# Shaping a helical minibinder against a sensor histidine kinase

The target is a sensor histidine kinase from *Acidisarcina polymorpha*, possibly just one domain of the full protein. Its binding site is a long, mostly helical surface where leucines, isoleucines and aromatic rings lie among scattered polar and charged side chains.

Target sequence: MLQNAITKTGSLTARSFPNVPRNDPAPESLIAVGRMVAFISHDLRQPLSAILANAEFLSRSDLSEVQRFAYYQEIRRDIYRINELIGYLLECSKGR

Starting binder: SAAAAKAGLASAMSLLRQVRSGLDEVSDILSEVVEALEDADDDDDDDIEEDLEYTRKIMSRLDSLADTIDEVLDILDDKIN

Predicted starting complex, target first:
């Protein structure tokens, strides 16, 4: 990406050639990390809300053994999903 | 600009801190479930002990997830500072 070729339309550089390195890559690296963290943090909300709801059911209801087992299995599934997303988050934070 | 990139990352970290707080909320609720099950387990009920095992495993996994999120937040904070 050549800086002079882009100056008159500046806002279009987002689709430019990312394999042209800059002398200071920190701002582009921070933007990419920030976007990924926001994306993953947003996706973490759904399984977290599900676990919260199921934990509240476990704490507030007189449940049968079948119902309790079902809630534990749902929580286990959501924990697996959170663990997967957090794994991506950790790798992203390390620059991987 | 570098300042704009850091502000964007800080904003994203705020969302992650909200998730981190949600994990504490779940752990607090499950701690109450453990206390209720322990109070009901005067006769070493096999079903209650199984429920305790499941609940404690979930809480242990939540602690591990929280630790990893705290590590991520520390790494990202170093990028801003």
């Amino acid at each position: 990406m050549l800086q002079n070729a882009i100056t008159k339309t500046g806002s279009l550089t987002a689709r430019s050639f990312p394999n042209v390195p800059r002398n200071d890559p920190a701002p582009e690296s921070l933007i990419a990390v920030g976007r990924m963290v926001a994306f993953i943090s947003h996706d973490l909300r759904q399984p977290l809300s599900a676990i919260l709801a199921n934990a509240e059911f476990l704490s507030r209801s007189d449940l049968s053994e079948v119902q309790r087992f079902a809630y534990y299995q749902e929580i286990r599934r959501d924990i697996y999903r959170i663990n997967e997303l957090i794994g991506y988050l950790l790798e992203c934070s390390k620059g991987r | 600009s570098a300042a704009a990139a850091k502000a964007g990352l800080a904003s994203a970290m705020s969302l992650l801190r909200q998730v981190r707080s949600g994990l504490d909320e779940v752990s607090d609720i499950l701690s109450e479930v453990v206390e209720a099950l322990e109070d009901a387990d005067d006769d070493d009920d096999d079903d209650i002990e199984e429920d305790l095992e499941y609940t404690r495993k979930i809480m242990s996994r939540l602690d591990s997830l929280a630790d990893t999120i705290d590590e991520v937040l520390d790494i990202l904070d170093d990028k801003i500072n």

The 81-residue binder lays two helices along this site. Each step alters the best design so far, called the parent, and is compared with it. All structures and effects described here come from model predictions and have not been tested in the lab.

## Step 1: L23W, I29T, T55I and I75W

Together, these changes are computed to be strongly unfavorable. Binder W23 keeps the leucine's contact with target L48 and adds I82, while W75 trades target K94 for V33. T29 retains its neighbors, but I55 cannot make threonine's hydrogen bond to target Y72. The binder also loses packing from V26 to target I51 and from I58 to target Y72, so the added bulk may disturb the fit elsewhere.

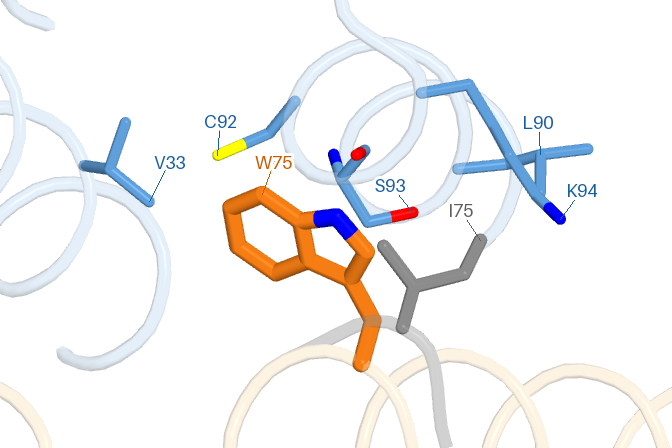
I75W near target V33, S93 and K94, with the old side chain in gray, the new one in orange and target residues in blue. These views use one predicted model apiece and draw its polar contacts as dashes; the text counts only contacts that most of the models share.

## Step 2: K6L, E25T, D47N and L76K

This set is expected to reduce affinity sharply, and the model cannot place the binder reliably. In the parent, binder L76 rests against target V37 and S93, where a lysine could be costly to bury. D47N removes a negative charge near target E65, but any benefit is hidden in the combined result.

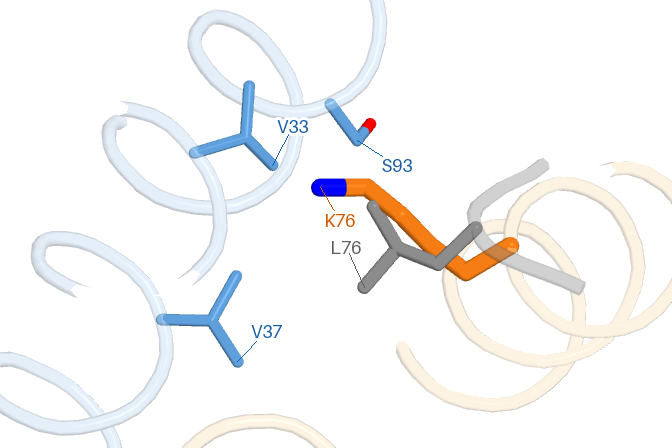
L76K laid onto the parent's pose, beside target V33, V37 and S93.

## Step 3: K6N, A12K, L37I and I69F

The computed effect is again very unfavorable. Binder K12 puts a long, charged chain against target G34, V37 and A38, a patch that probably suits alanine better. N6 only grazes target L30, and I37 has no steady partner. F69 reaches target L44 as well as I86, but binder L15, L23 and L76 each lose packing.

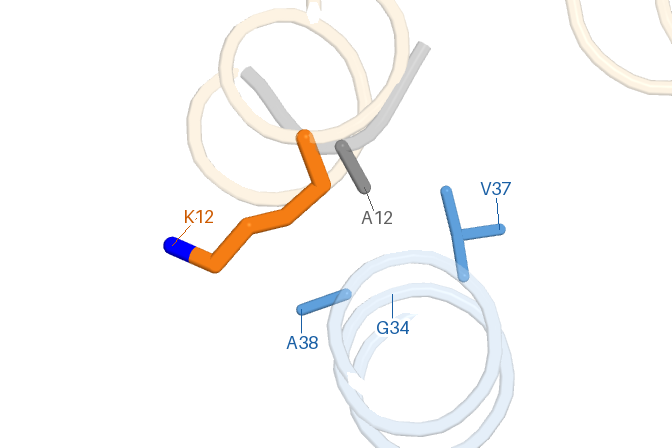
A12K against target G34, V37 and A38.

## Step 4: L16F

This single change is expected to reduce affinity greatly. The binder's leucine packs against target L89, whereas the phenylalanine variant has no dependable bound structure. Both side chains are hydrophobic, so the likely problem is shape: a rigid ring may not fit where the branched leucine does.

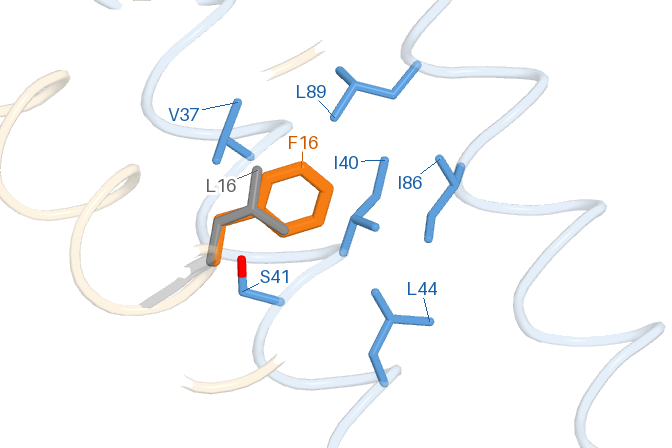
L16F among target V37, S41, L44, I86 and L89.

## Step 5: G22N, D51L, R61I and I69N

The combination is computed to be highly unfavorable and leaves the binding arrangement uncertain. D51L gives up a salt bridge to target R68, and I69N brings a polar amide to the hydrophobic target I86. G22N also adds a side chain near target L48. Any of these could outweigh R61I's removal of a positive charge near target R76.

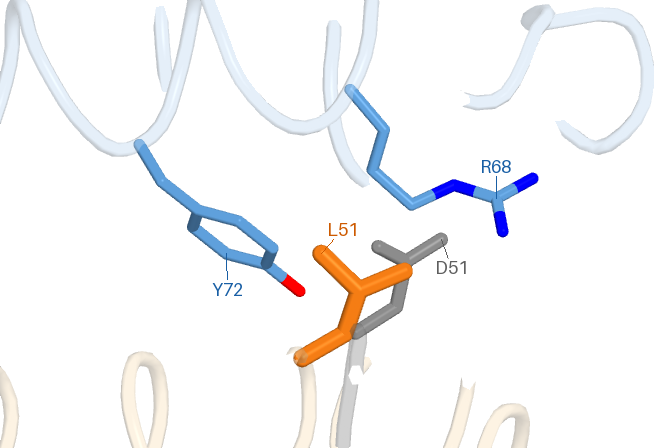
D51L beside target R68 and Y72.

## Step 6: L16F, E25Y, I58F and E71L

A large drop in affinity is expected here, with no convincing model of the complex. Binder I58 normally nestles against target Y72, I75 and I79, where a ring might be crowded. However, L16F alone has the same effect, so this step says little about the other three changes.

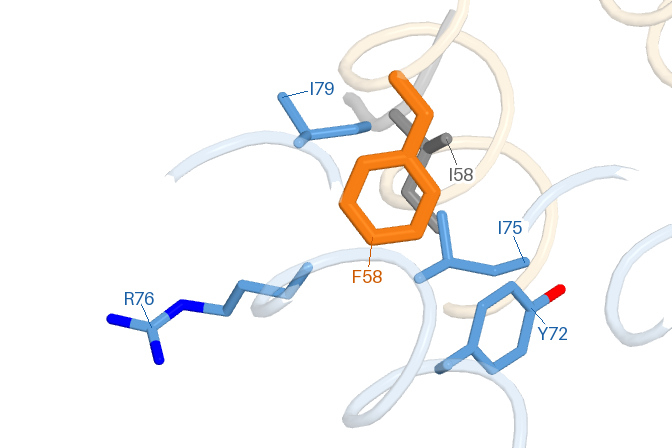
I58F near target Y72, I75, R76 and I79.

## Step 7: Y54R

Y54R is expected to enhance affinity, and the variant becomes the parent. On the binder's second helix, arginine packs against target F69 and Y72 just as tyrosine does, so the contacts alone do not explain the gain. One possibility is that its positive, flat guanidinium group interacts well with the aromatic rings.

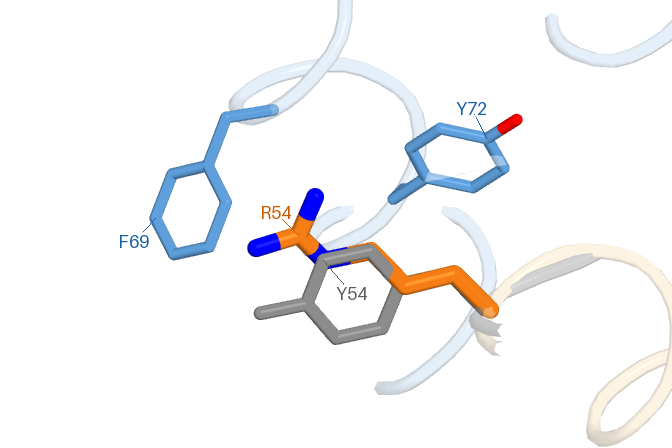
Y54R next to target F69 and Y72.

## Step 8: A5M, L16M, L23N and V33F

These changes are computed to be very unfavorable, and no reliable complex emerges. A5M enlarges a residue tucked against target P27, L30 and I31, and V33F does the same against target L58 and S59. L23N puts a polar group by target L48, while L16M reshapes the contact with target L89. Crowding and lost hydrophobic packing are both plausible causes.

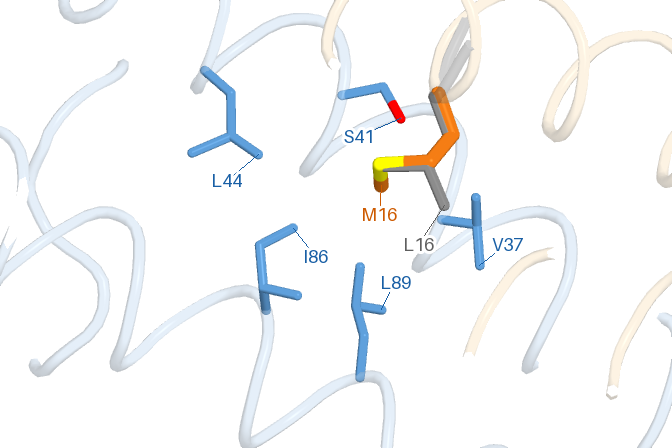
L16M surrounded by target V37, S41, L44, I86 and L89.

## Step 9: V19F

This change is computed to be favorable and is carried forward. Valine, on the binder's first helix, touches target L44 and L48. Phenylalanine keeps both and extends to I82 on another target helix, apparently filling hydrophobic space that valine cannot reach. A ring thus seems to suit position 19, despite the result at nearby position 16.

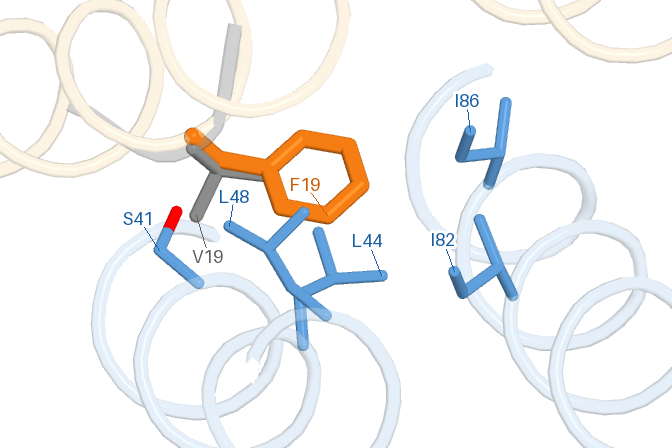
V19F among target L44, L48, I82 and I86.

## Step 10: A2E

Expected affinity is essentially unchanged, so the parent stays. Binder A2 only brushes target P27 and L30, and glutamate brushes just P27. This position at the start of the helix probably lies too far toward the edge for the charge to matter.

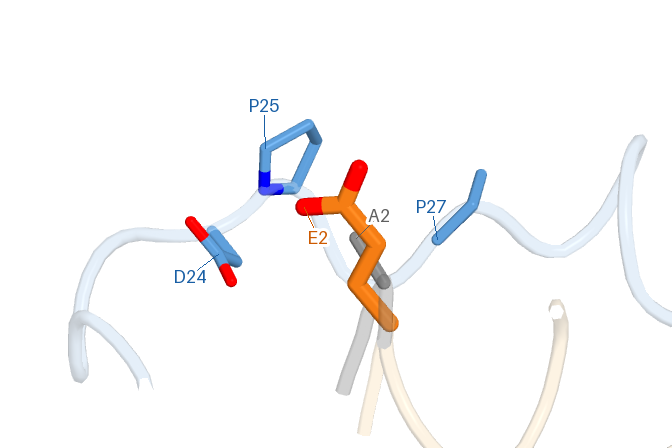
A2E near target D24, P25 and P27.

## Step 11: L9K, V26I, L65Q and T68S

This group is expected to reduce affinity steeply, and the binder's placement becomes uncertain. L9K introduces a charge by target G34, and V26I adds bulk against target I51 and L52. L65Q and T68S both reduce hydrophobic surface along the target helix bearing I82 and I86. Poorer packing is a reasonable inference, though no single change can be blamed.

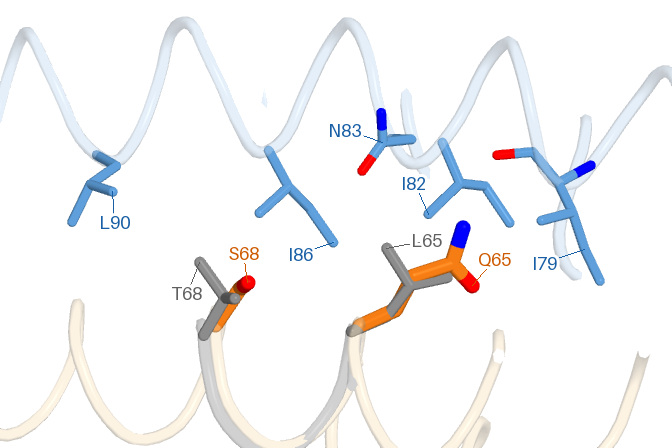
L65Q and T68S laid onto the parent's pose, along target I82, N83 and I86.

## Step 12: L15Q, D51W, R61E and V72I

The four changes are together expected to enhance affinity, and all pass into the new parent. Binder W51 gives up aspartate's salt bridge to target R68, instead packing against R68, F69 and Y72 and hydrogen bonding to E65. An indole suits such a spot, offering both a broad face and a hydrogen bond donor.

Binder I72 keeps valine's contacts with target L89 and L90, while Q15 and E61 touch the target only lightly. Binder D47 no longer sits near the like-charged target E65, and T55 loses its hydrogen bond to target Y72. The tryptophan is an appealing explanation, but its effect is not isolated.

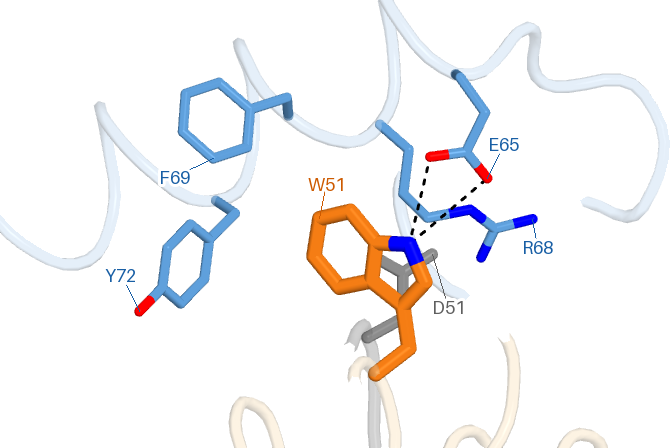
D51W with target E65, R68, F69 and Y72.

## Step 13: I72W

On its own, I72W is computed to be strongly unfavorable. The tryptophan keeps target L89 and L90 and adds M36, but binder L16, T68 and I75 lose their contacts with target L89, I86 and S93, respectively. The large ring may wedge apart a region that fits closely around valine or isoleucine.

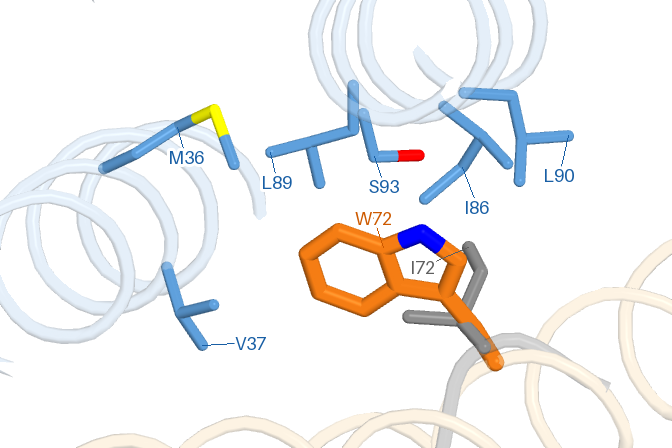
I72W near target M36, L89 and L90.

## Step 14: F19V, V33L, E61I and L76A

Affinity is expected to fall substantially. Back at valine, binder position 19 retains only target L44, losing L48 and I82. A76 no longer packs against target V37 and S93, and binder K79 loses its hydrogen bond to the target S93 backbone. L33 keeps its neighbors and I61 packs against target I79, but these seemingly cannot offset the two shortened side chains.

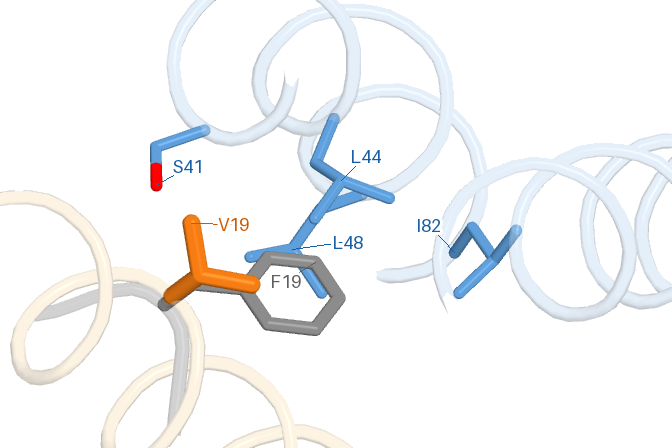
F19V beside target L44, L48 and I82.

## Step 15: A12L, F19L, R54S and L62M

This set is computed to be highly unfavorable and yields no trustworthy bound arrangement. F19L and R54S replace two residues that each bring a predicted gain. A12L may also crowd target V37 and A38, and L62M alters the side chain facing target I79. Their separate costs are unknown.

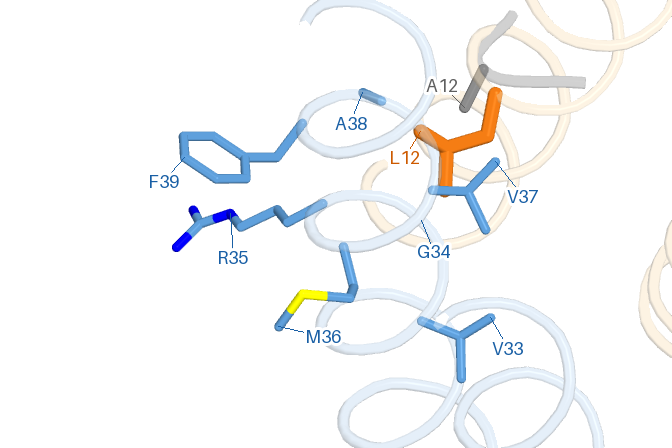
A12L laid onto the parent's pose, by target G34, V37 and A38.

## Step 16: I69V

The computed effect is about neutral, and the parent is retained. Valine packs against target I86 as isoleucine does, suggesting that the extra carbon contributes little there.

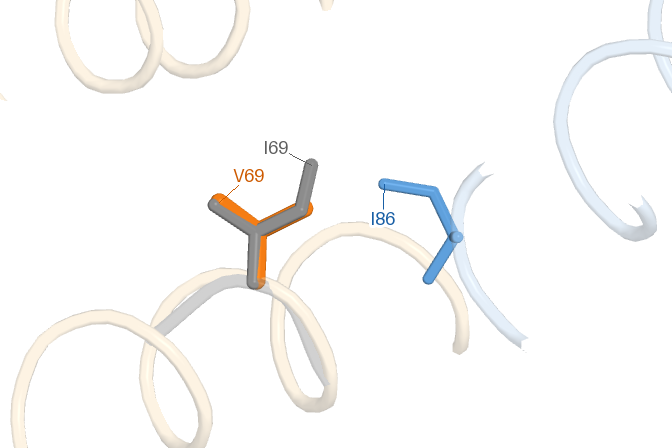
I69V against target I86.

## Step 17: S1R, E25W, I29D and T68V

These changes leave expected affinity about the same and are not kept. Binder R1 stays at the fringe near target P27, while W25 and V68 preserve contacts with target L52 and I86, respectively. D29 loses isoleucine's packing against target A55 and E56, while binder L37 and W51 gain contacts with target S59 and L58. The effects may be small or may cancel.

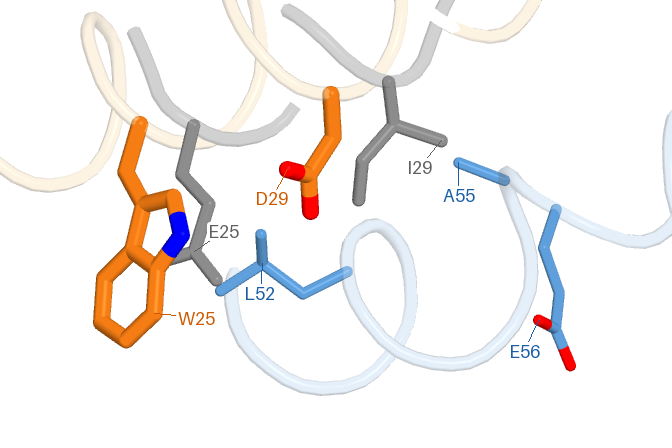
I29D and E25W near target L52, A55 and E56.

## Step 18: L76F

L76F is computed to make little difference, so leucine stays. The ring keeps target V37 and S93 and adds V33, but binder K79 loses its hydrogen bond to the target S93 backbone. There appears to be room for phenylalanine, though no net benefit.

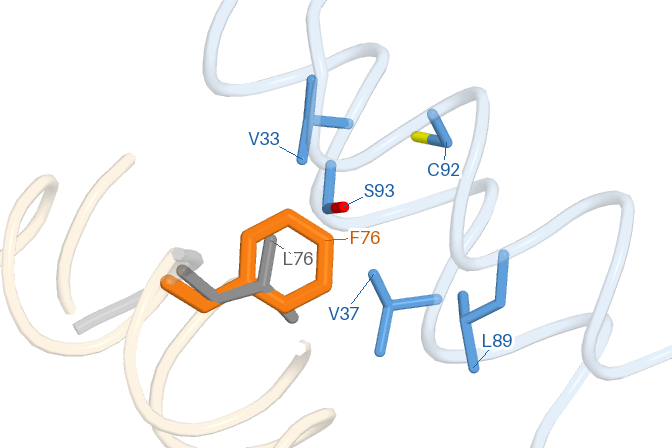
L76F among target V33, V37 and S93.

## The final design

The best design is the one from step 12, carrying L15Q, V19F, D51W, Y54R, R61E and V72I. It is computed to be much more favorable than the start, and its interface is predicted with confidence.

Final binder: SAAAAKAGLASAMSQLRQFRSGLDEVSDILSEVVEALEDADDDDDDDIEEWLERTRKIMSELDSLADTIDEILDILDDKIN

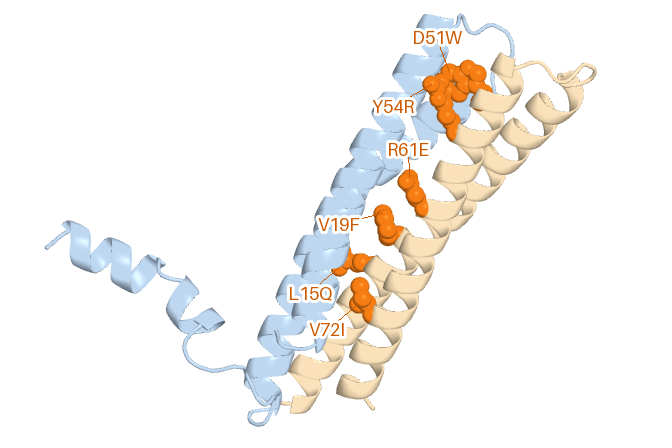
The whole final complex, with the target in pale blue, the binder in pale orange and side chains that differ from the start as orange spheres.

## What this target wants

The predictions favor a long hydrophobic interface with larger side chains at selected spots. The clearest choices, each supported by a single change, are phenylalanine at binder position 19, spanning target L44, L48 and I82, and arginine at position 54, against target F69 and Y72. Tryptophan at position 51 fits the same aromatic patch and bonds to target E65, though its support comes from a combined step.

Elsewhere, the models favor keeping the binder's small A5 and A12 and the aliphatic packing of L9, L16, V26, I58, L62 and L65, mostly on evidence from grouped changes. Position 69 accepts isoleucine or valine, as does position 72, and position 76 accepts leucine or phenylalanine.

The clearest things to avoid are phenylalanine at binder position 16 and tryptophan at position 72. Polar or charged residues in the hydrophobic center also look risky, while the edge at position 2 tolerates a charge. In these predictions, extra bulk pays off when it reaches new surface and leaves the neighboring contacts intact.